# Reading a Basic Tail and an Acidic Corner: A Minibinder on a Ribonuclease HI Family Protein

How does one small protein satisfy a surface that carries both kinds of charge? Near the end of the chain shown, the target has a segment crowded with lysine and arginine. Not far away sit acidic side chains, a loop rich in asparagine, and a few greasy patches. A binder here has to place acid, base and hydrophobic side chains each in its own spot.

The target is a ribonuclease HI family protein from Aquabacterium sp., and the chain shown may be one domain of it. Proteins of this family cut the RNA strand of RNA–DNA hybrids. Everything that follows, poses and changes in affinity alike, comes from computation and not from the bench, so whether any of these designs really binds is unknown.

Target sequence: MTARPTPPSEAWVIHCDGGAHPNPGKMGLGYVATAPDGQTHRHACTLPGTGCNNEAEFQAAIHAMQFAQQQGATSVHLFSDNSIVVEQLSNRVCAPIQRLAGLIDAARTVQATFECVTWTWVPRHRNGEADALARQALGLPAKASVCPGKIRRKQQKVHRP

Starting binder, 63 residues: QTFKGFDYEIYKVEEEDDDYYFYLNVRRKGGKVKPIKLEPERFKNIFDAFDRAEYTIQKLAAQ

The two are predicted to dock like this:
């Protein structure tokens, strides 16, 4: 393998996002997948059961990769605004986050069917279409949020559930 | 709580308008406490906050 890095012309480019609303609660996911020929596919769905934001994020990754697999993709470039997703799926030797281990293992299994997978972190405001699809699945308004600074009122220690 | 040679605690901080976020106090045993704010929108749920704490400590342990 003396070739320079493979250009993305043969790869699918996918942005994915998931969320639970309320959190924890009903989960939804969305992804935007762009084929090498430039055709764009948009998907939104709800997930069975209830869970947390991080679970929904990993489910979105799994569903997005399964879609690409069904399309015959061999190379995928994936984007997420969740750094846990990016780290856990781009670093094959890192220990799984304990609560998410089953989803991480499932995602890694799907990932192994591709010849090439890359994950890139993006800031939330640059993942807006996938976020809007995830919110659409849950019947929520699709929009970016801006949070101004707030005064701290009260703090308390919490215990692991 | 203890993970990979660190002691840590998670605090919920309530703000105006019924908003809140979590922060993580972490230290190596015998070291100074280092506070780390966990992003409010991503970690409004206690389970997500503990996921983030575990991720954060794994990164610290690898340094």
């Amino acid at each position: 393998m003396t070739a320079r890095p493979t250009p993305p012309s043969e790869a699918w480019v996918i942005h994915c996002d998931g969320g639970a609303h309320p959190n924890p609660g009903k989960m939804g996911l969305g992804y935007v997948a762009t084929a090498p020929d430039g055709q764009t596919h948009r998907h939104a769905c709800t997930l069975p059961g209830t869970g947390c934001n991080n679970e929904a994020e990993f489910q979105a990754a799994i569903h997005a990769m399964q879609f690409a697999q069904q399309q015959g993709a061999t190379s995928v470039h994936l984007f997420s605004d969740n750094s846990i997703v990016v780290e856990q799926l781009s670093n094959r030797v890192c220990a799984p986050i304990q609560r998410l281990a089953g989803l991480i293992d499932a995602a890694r299994t799907v990932q192994a069917t591709f010849e090439c997978v890359t994950w890139t972190w993006v800031p939330r405001h640059r993942n807006g279409e996938a976020d809007a699809l995830a919110r659409q699945a849950l019947g929520l308004p699709a929009k970016a949020s801006v949070c101004p600074g707030k005064i701290r009122r009260k703090q308390q220690k919490v215990h692991r559930p | 709580q203890t993970f990979k040679g660190f002691d840590y605690e998670i605090y919920k901080v309530e703000e105006e308008d019924d908003d809140y976020y979590f922060y993580l106090n972490v230290r190596r045993k015998g070291g100074k406490v280092k506070p780390i704010k966990l992003e409010p929108e991503r970690f409004k749920n206690i389970f997500d906050a503990f996921d983030r704490a575990e991720y954060t400590i794994q990164k610290l342990a690898a340094q």

In the starting model, binder strand residues 8 to 16 run along the target's basic tail, roughly Lys150 to Pro161, with residues 19 to 23 on the neighboring strand helping. A loop around binder residues 39 to 45 approaches the target's Asn23 and its acidic residues. The binder helix that follows covers Cys52 to Asn54, Ile84 and the stretch from Ile97 to Leu100.

## The helix and the strand along the tail

Trial 1 makes the mutation F47D, early in the binder helix. Predicted affinity falls sharply, and the starting design remains the running best. Phe47 rests against the target's Cys52, Arg99 and Pro161; with aspartate there, the model finds no pose it can trust. A likely reason is that a negative charge sits poorly beside Cys52 and Pro161.

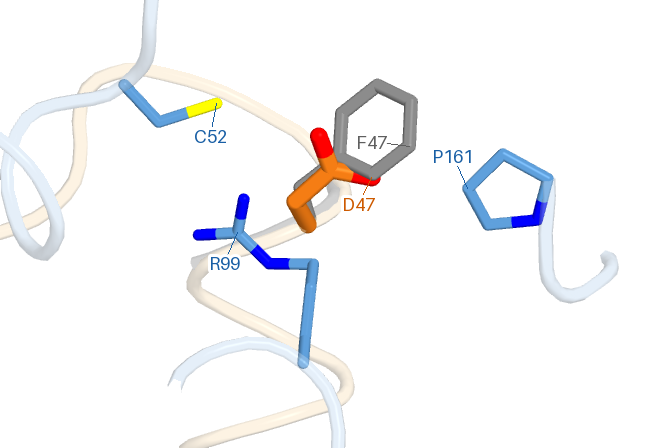
F47D, with the old side chain in gray, the new one in orange and the target's Cys52, Arg99 and Pro161 in blue; the variant is laid onto the earlier design's pose. Here and below, any dashes link polar atoms that lie close in one sampled model; some don't hold up in repeat predictions, and the text doesn't count them.

Trial 2 combines Y11F/E14L/D51A/R52A, two mutations on the strand and two on the helix. Predicted affinity falls sharply again, so nothing is carried forward. Beforehand, Tyr11 leans on Gln156 and Lys157, Glu14 lies along Lys154, Asp51 pairs with Arg99 and hydrogen-bonds Asn54, and Arg52 hydrogen-bonds Ser83. Afterward there is no reliable pose to read. Losing two acids that face basic residues probably hurts, but the four mutations cannot be separated.

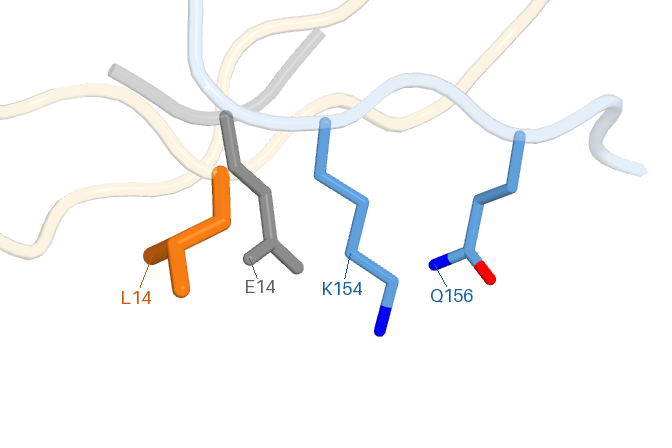
E14L near the target's Lys154 and Gln156, with the variant laid onto the earlier design's pose.

Trial 3 is I10Y, in the middle of the binder strand. Predicted affinity falls, and the running best stays put. Ile10 touches Val158 and shares a backbone-to-backbone hydrogen bond with it. Tyr10 keeps no steady contact, the whole pose moves, and Tyr11 and Lys12 lose their hold on Gln156 and Lys157. The larger, more polar side chain may simply not suit the space beside Val158.

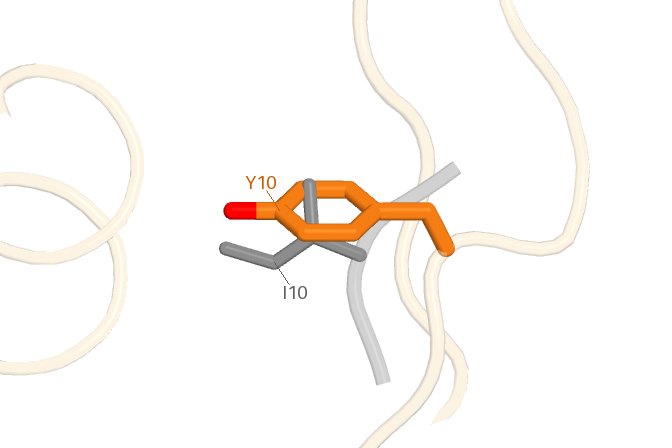
I10Y, with the old binder laid onto the new pose; no target residue is close enough to be drawn.

Trial 4 is R52L, on the helix. Predicted affinity falls, and the mutation is dropped. Arg52 hydrogen-bonds Ser83 and rests on Ile84; Leu52 keeps only Ile84. The lost hydrogen bond may contribute. The model also loses contacts from Glu14, Glu15 and Glu16 to the basic tail, and the swap itself does not explain why.

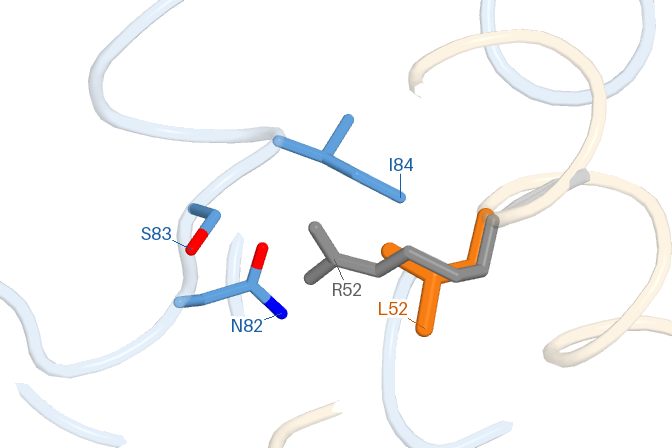
R52L beside the target's Asn82, Ser83 and Ile84.

Trial 5 is I46F, at the start of the helix. Here predicted affinity falls sharply, leaving the starting design in place. Ile46 sits against Val158 and Pro161, while Phe46 reaches only Val158. The pose shifts: Glu41 and Arg42 pick up new hydrogen bonds, to Ser83 and Arg124, but Glu14 gives up its backbone pairing with Arg153. The bulkier ring is probably too large for this spot.

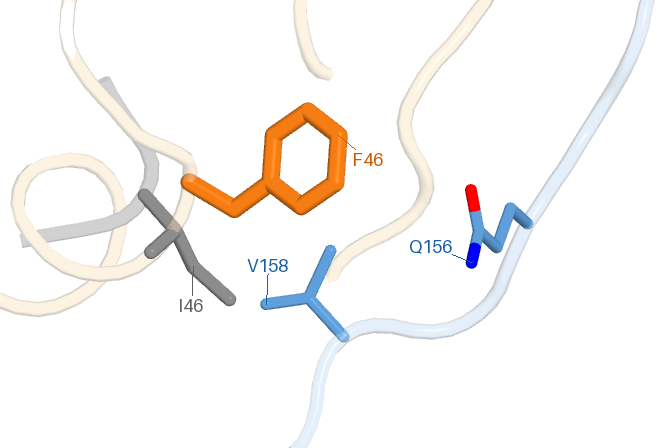
I46F near the target's Gln156 and Val158, with the old binder laid onto the new pose.

## The loop before the helix, and the helix beyond it

Trial 6 is N45S, in the loop just before the helix. Predicted affinity rises, and Ser45 joins the running best. Asn45 makes hydrogen bonds to Asn23, through both its side chain and its backbone; Ser45 loses them but still touches Asn23 and Cys52. Elsewhere, the backbone of Arg42 gains a hydrogen bond to Asn53, and Tyr55 reaches Ser83. A smaller side chain may let the loop settle more closely, though the contacts only partly account for the gain.

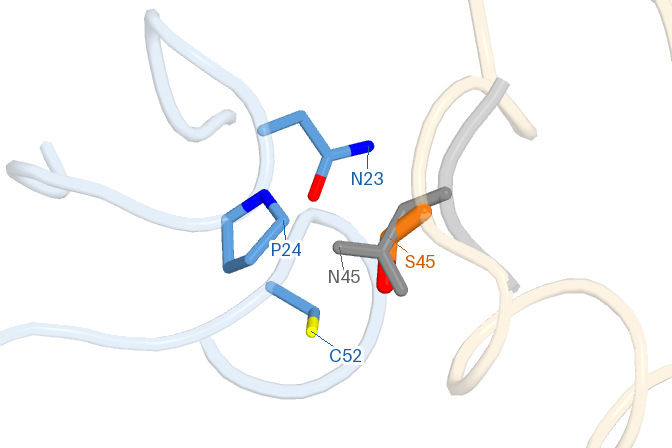
N45S beside the target's Asn23, Pro24 and Cys52.

Trial 7 is K59N, toward the far end of the binder helix. Predicted affinity falls sharply, and Lys59 stays. In the running best Lys59 forms a salt bridge with Glu87; Asn59 finds no steady partner. The pose moves, and although Lys44 gains salt bridges to Asp17 and Glu57, Glu14 loses its grip on Arg153 and Lys154. The plainest inference is that uncharged asparagine cannot replace lysine's attraction to Glu87.

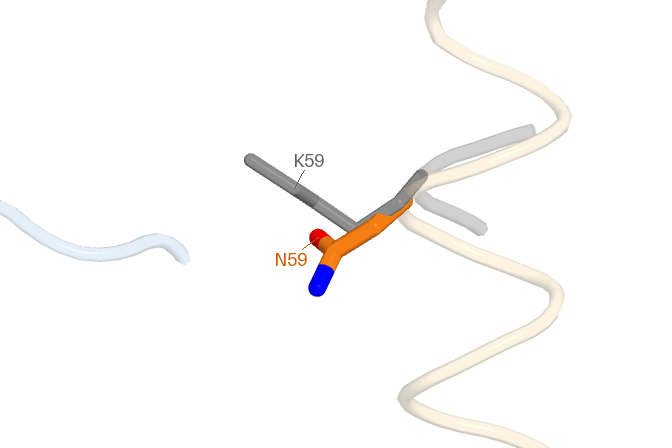
K59N, with the old binder laid onto the new pose; no target residue is close enough to be drawn.

Trial 8 is F50D, on the helix face that meets the end of the tail. Predicted affinity falls, so the phenylalanine is retained. Phe50 covers His159, Arg160 and Pro161, and Asp50 holds none of them steadily, despite the arginine nearby. Tyr8 also loses its hydrogen bond to Arg160. The site seems to want a nonpolar surface more than another acid.

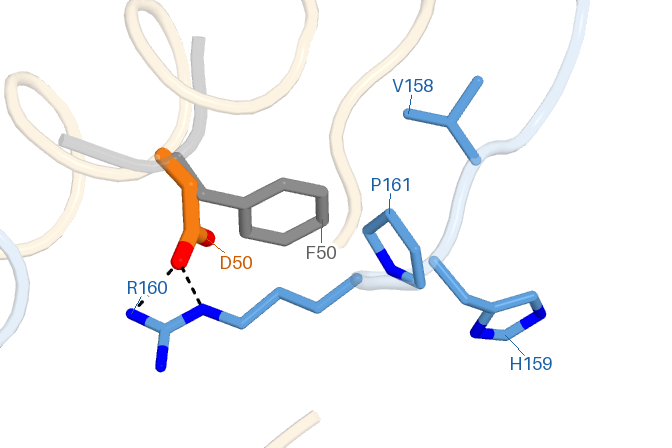
F50D near the target's Val158, His159, Arg160 and Pro161.

## Strands, loop and helix around the basic residues

Trial 9 joins V13A/D19E/F22L/S45K, three mutations on the strands and one in the loop. Predicted affinity falls sharply, and none is kept. Val13 touches Arg152 and Gln155, Asp19 pairs with Lys150, Phe22 meets Val158, and Ser45 sits on Asn23 and Cys52. The new combination gives no trustworthy pose. Trimming two hydrophobic side chains is a plausible cost, but nothing here isolates it.

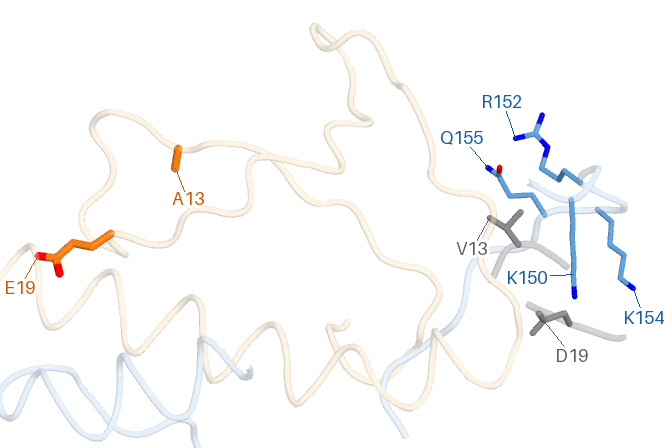
V13A and D19E near the target's Lys150, Arg152, Lys154 and Gln155, with the variant laid onto the earlier design's pose.

Trial 10 is E39D, at the start of the loop. Predicted affinity rises, and Asp39 is carried forward. Glu39 has no steady contact; Asp39 just grazes Arg124. Asp19 regains contact with Lys150, while Arg52 comes away from Ile84. The acid near Arg124 is favorable in charge, but such small changes do not really explain the rise.

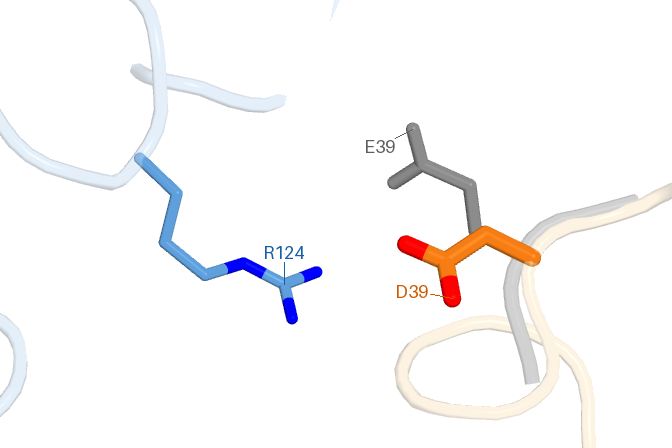
E39D beside the target's Arg124.

Trial 11 returns to the helix with F50I. Predicted affinity holds level, so the running best keeps Phe50. Ile50 still touches His159 but not Arg160 or Pro161. Tyr8 trades its hydrogen bond to Arg160 for one to His159 and now leans on His159 and Pro161, while Ile46 lets go of Val158 and Pro161. Set against F50D, this suggests that a nonpolar side chain matters more here than an aromatic one.

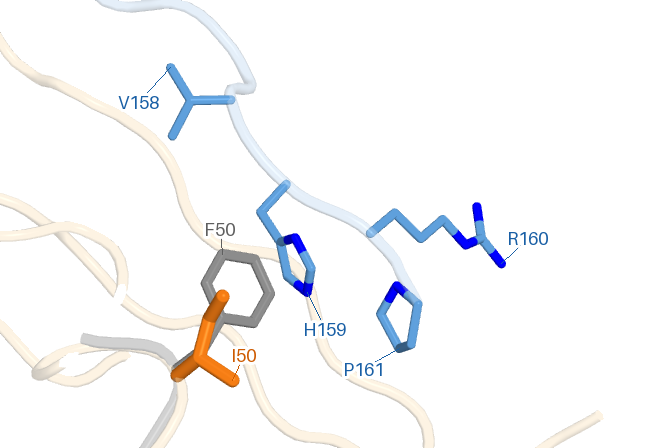
F50I near the target's Val158, His159, Arg160 and Pro161.

Trial 12 is R42K, in the loop. Predicted affinity falls, and Arg42 remains. Arg42 forms salt bridges with Glu57 and Asp81, and its backbone hydrogen-bonds Asn23 and Asn53. Lys42 keeps a hydrogen bond to the backbone of Asp81 but loses the rest, and it now lies against Arg124. Positive charge has slipped from acidic partners toward a basic one, which probably costs affinity in the model.

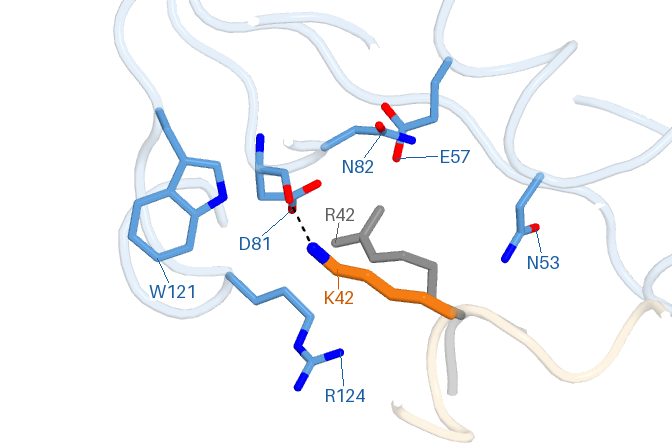
R42K among the target's Asn53, Glu57, Asp81, Asn82, Trp121 and Arg124.

## Strand ends, helix end and the acidic corner

Trial 13 combines E15I/E16R/Y21H/Y55W. Predicted affinity falls, and all four are set aside. The tryptophan at 55 spreads over more of the target, reaching Gln88, Cys94 and Ile97 and hydrogen-bonding Glu87. On the strands, though, Glu15 and Glu16 no longer offer acid to Lys150 and its neighbors, and Arg16 brings positive charge to a positive region. That mismatch may outweigh the new contacts, yet Y55W on its own remains untested.

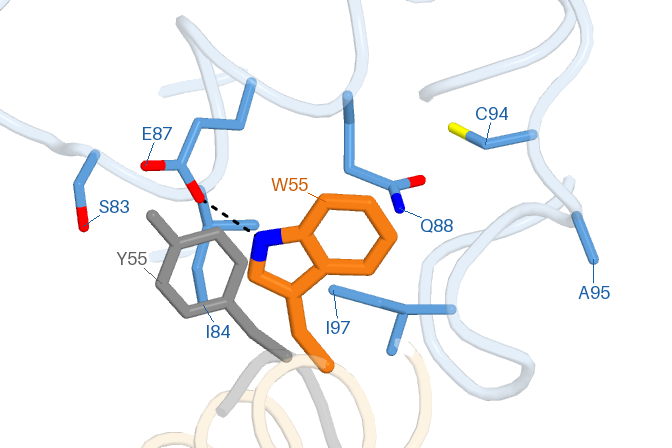
Y55W near the target's Ser83, Ile84, Glu87, Gln88, Cys94, Ala95 and Ile97.

Trial 14 combines Q1M/D17A/Y23F/E54D. Predicted affinity falls sharply, with no change to the running best. Tyr23 hydrogen-bonds Gln155, and Phe23, lacking the hydroxyl, has no steady contact. Asp54 gains a salt bridge with Arg160 but loses Glu54's hydrogen bond to the backbone of Gln98. Glu14 also loosens from Arg153 and Lys154. The missing hydroxyl is one reasonable suspect among four.

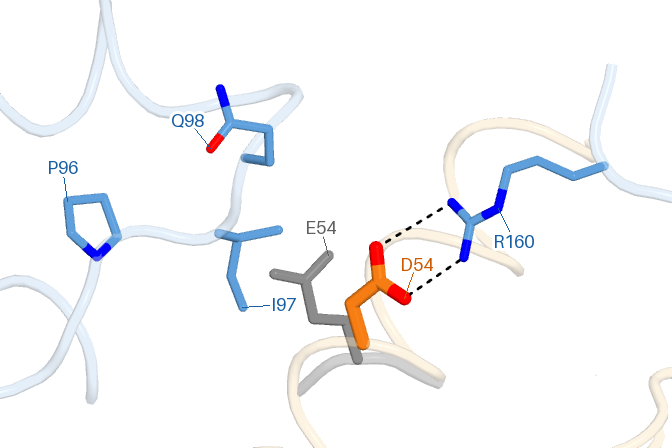
E54D near the target's Pro96, Ile97, Gln98 and Arg160.

Trial 15 combines R42K/K44N/F47N/R52M, two mutations in the loop and two on the helix. Predicted affinity rises, and all four enter the running best. Lys42 now forms salt bridges with Asp17, Glu57 and Asp81. Asn44, replacing a lysine that only brushed Asn23, hydrogen-bonds Asn23 and Asn53. Asn47 keeps Cys52 and Arg99 but gives up Pro161, and Met52 exchanges the Ser83 hydrogen bond for contact with Ile84. The lysine's three acidic partners offer a likely reason, especially since R42K alone lacks those salt bridges. Still, the four share the credit.

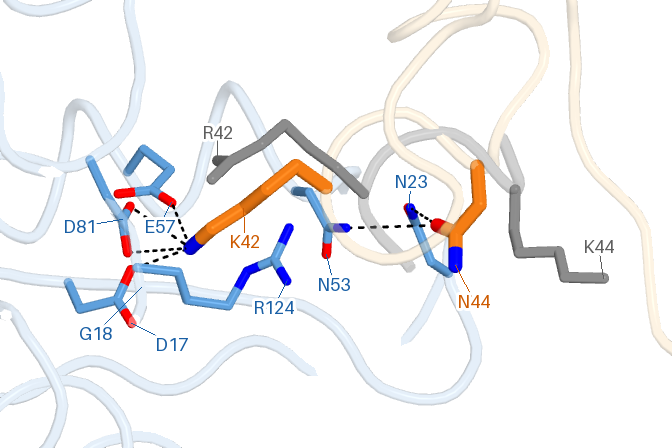
R42K and K44N among the target's Asp17, Gly18, Asn23, Asn53, Glu57, Asp81 and Arg124.

## The helix face over Arg99, and back to the strands

Trial 16 is D51W, on the helix. Predicted affinity falls sharply, and Asp51 stays. It hydrogen-bonds Asn54, pairs with Arg99 and touches Ile97 and Leu100. With Trp51 no dependable pose emerges. The new side chain is much larger and has no charge to offer Arg99, which fits the result.

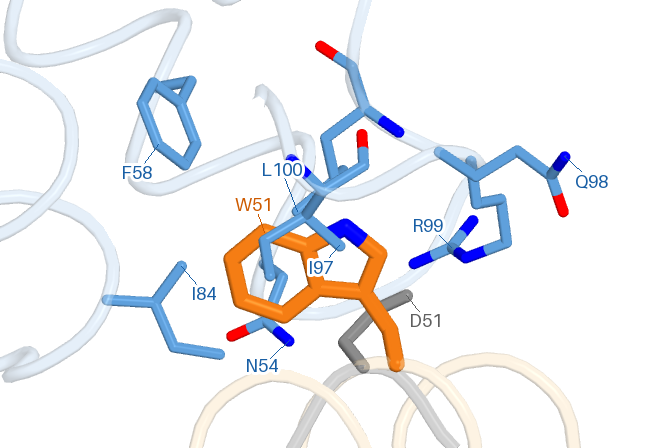
D51W near the target's Asn54, Phe58, Ile84, Ile97, Gln98, Arg99 and Leu100, with the variant laid onto the earlier design's pose.

Trial 17 combines Y8R/E16N/S45A/Q58E. Predicted affinity falls sharply, and the running best is unchanged. Tyr8 hydrogen-bonds Arg160, Glu16 holds Lys150 and Ile151, Ser45 touches Asn23, and the side chain of Gln58 hydrogen-bonds the backbone of Ala95. The combination leaves no convincing pose. Arginine facing Arg160, with an acid removed near Lys150, is unfavorable in charge, though no single mutation can be blamed.

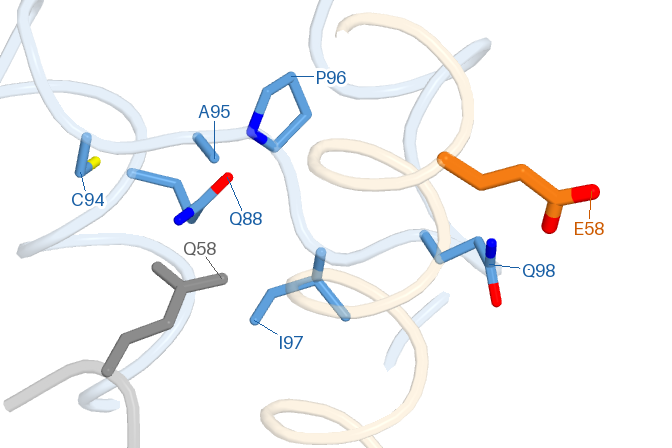
Q58E near the target's Gln88, Cys94, Ala95, Pro96, Ile97 and Gln98, with the variant laid onto the earlier design's pose.

Trial 18 is D48R, one helix position after Asn47. Predicted affinity falls sharply, and Asp48 is retained. It hydrogen-bonds Asn23, Asn53 and Asn54 and forms a salt bridge with Arg99. Arg48 yields no believable pose, as one might expect when a positive charge replaces a negative one beside an arginine.

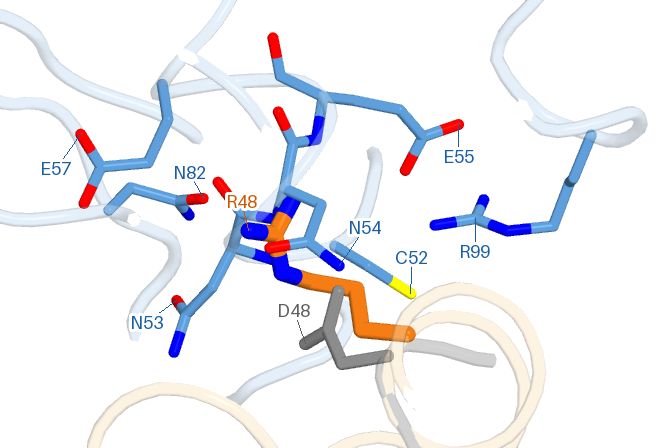
D48R near the target's Cys52, Asn53, Asn54, Glu55, Glu57, Asn82 and Arg99, with the variant laid onto the earlier design's pose.

Trial 19 combines Y8F/Y11R/D19F/F22L on the strands. Predicted affinity falls sharply, and none is adopted. Phe19 still touches Lys150 but cannot form Asp19's salt bridge, and the new residues at 8, 11 and 22 have no steady contact. The pose shifts, and the backbone pairing of Ile10 with Val158 and Lys12 with Gln156 disappears. Placing Arg11 where Tyr11 met Lys157 may add repulsion, but the set cannot be untangled.

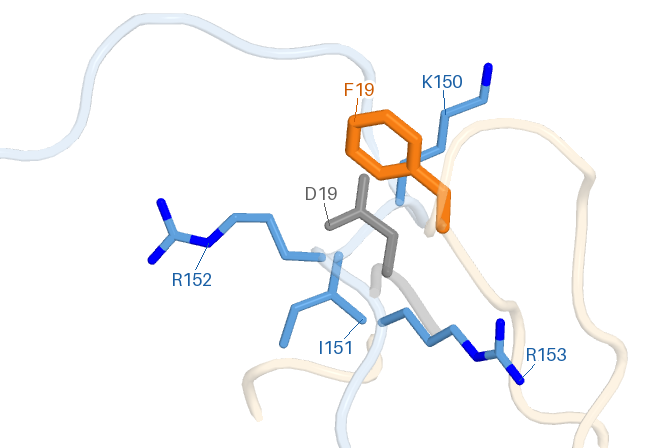
D19F near the target's Lys150, Ile151, Arg152 and Arg153, with the old binder laid onto the new pose.

## The whole interface

The overall best is the design from trial 15, which carries E39D, R42K, K44N, N45S, F47N and R52M. Compared with the start, its predicted affinity rises sharply, and the model is confident of its interface.

Final binder: QTFKGFDYEIYKVEEEDDDYYFYLNVRRKGGKVKPIKLDPEKFNSINDAFDMAEYTIQKLAAQ

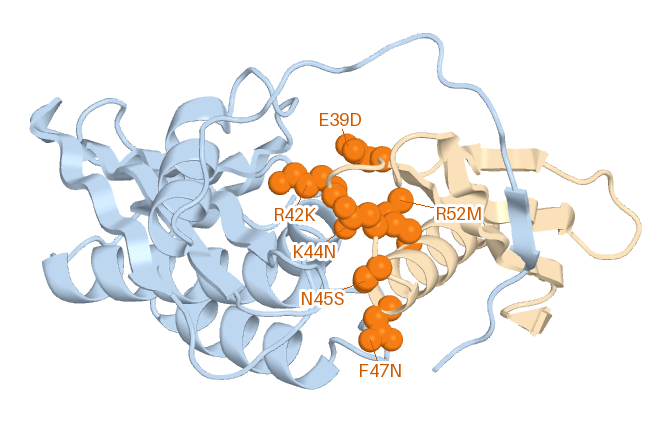
The whole final complex, with the target in pale blue, the binder in pale orange and the side chains that differ from the start as orange spheres.

## What this target wants from a binder

Along the basic tail, the predictions favor a strand that pairs backbone to backbone and presents acids. In the final model Glu9, Glu14, Glu15, Glu16, Asp17 and Asp19 all face this region. Mutations that removed some of these acids lowered predicted affinity, though always in combination with others. Position 10 prefers isoleucine to tyrosine. Tyr8 and Tyr23 supply hydrogen bonds worth keeping, with the same caution about combined mutations.

Where the helix meets the end of the tail, position 50 needs a nonpolar side chain: phenylalanine and isoleucine are predicted to do about equally well, and aspartate worse. Position 46 favors isoleucine over the bulkier phenylalanine.

Over Arg99 and the asparagines, Asp48 and Asp51 look essential in the model, since D48R and D51W each fail alone. Position 47 rejects aspartate but accepts asparagine within a successful group. Position 52 is less settled: leucine alone does poorly, while methionine works in company.

At the acidic corner, position 42 needs a positive charge that actually reaches Asp17, Glu57 and Asp81. Lysine manages this only alongside its partner mutations, so context counts. Serine at 45 and aspartate at 39 are each favored on their own evidence, although their contacts explain little of the benefit. Lys59 also merits caution: K59N is predicted to hurt, yet Lys59 is not among the contacts of the final model.

Above all, the predictions advise against placing positive charge against the tail or Arg99, and against forcing bulk into the tight spots along the helix.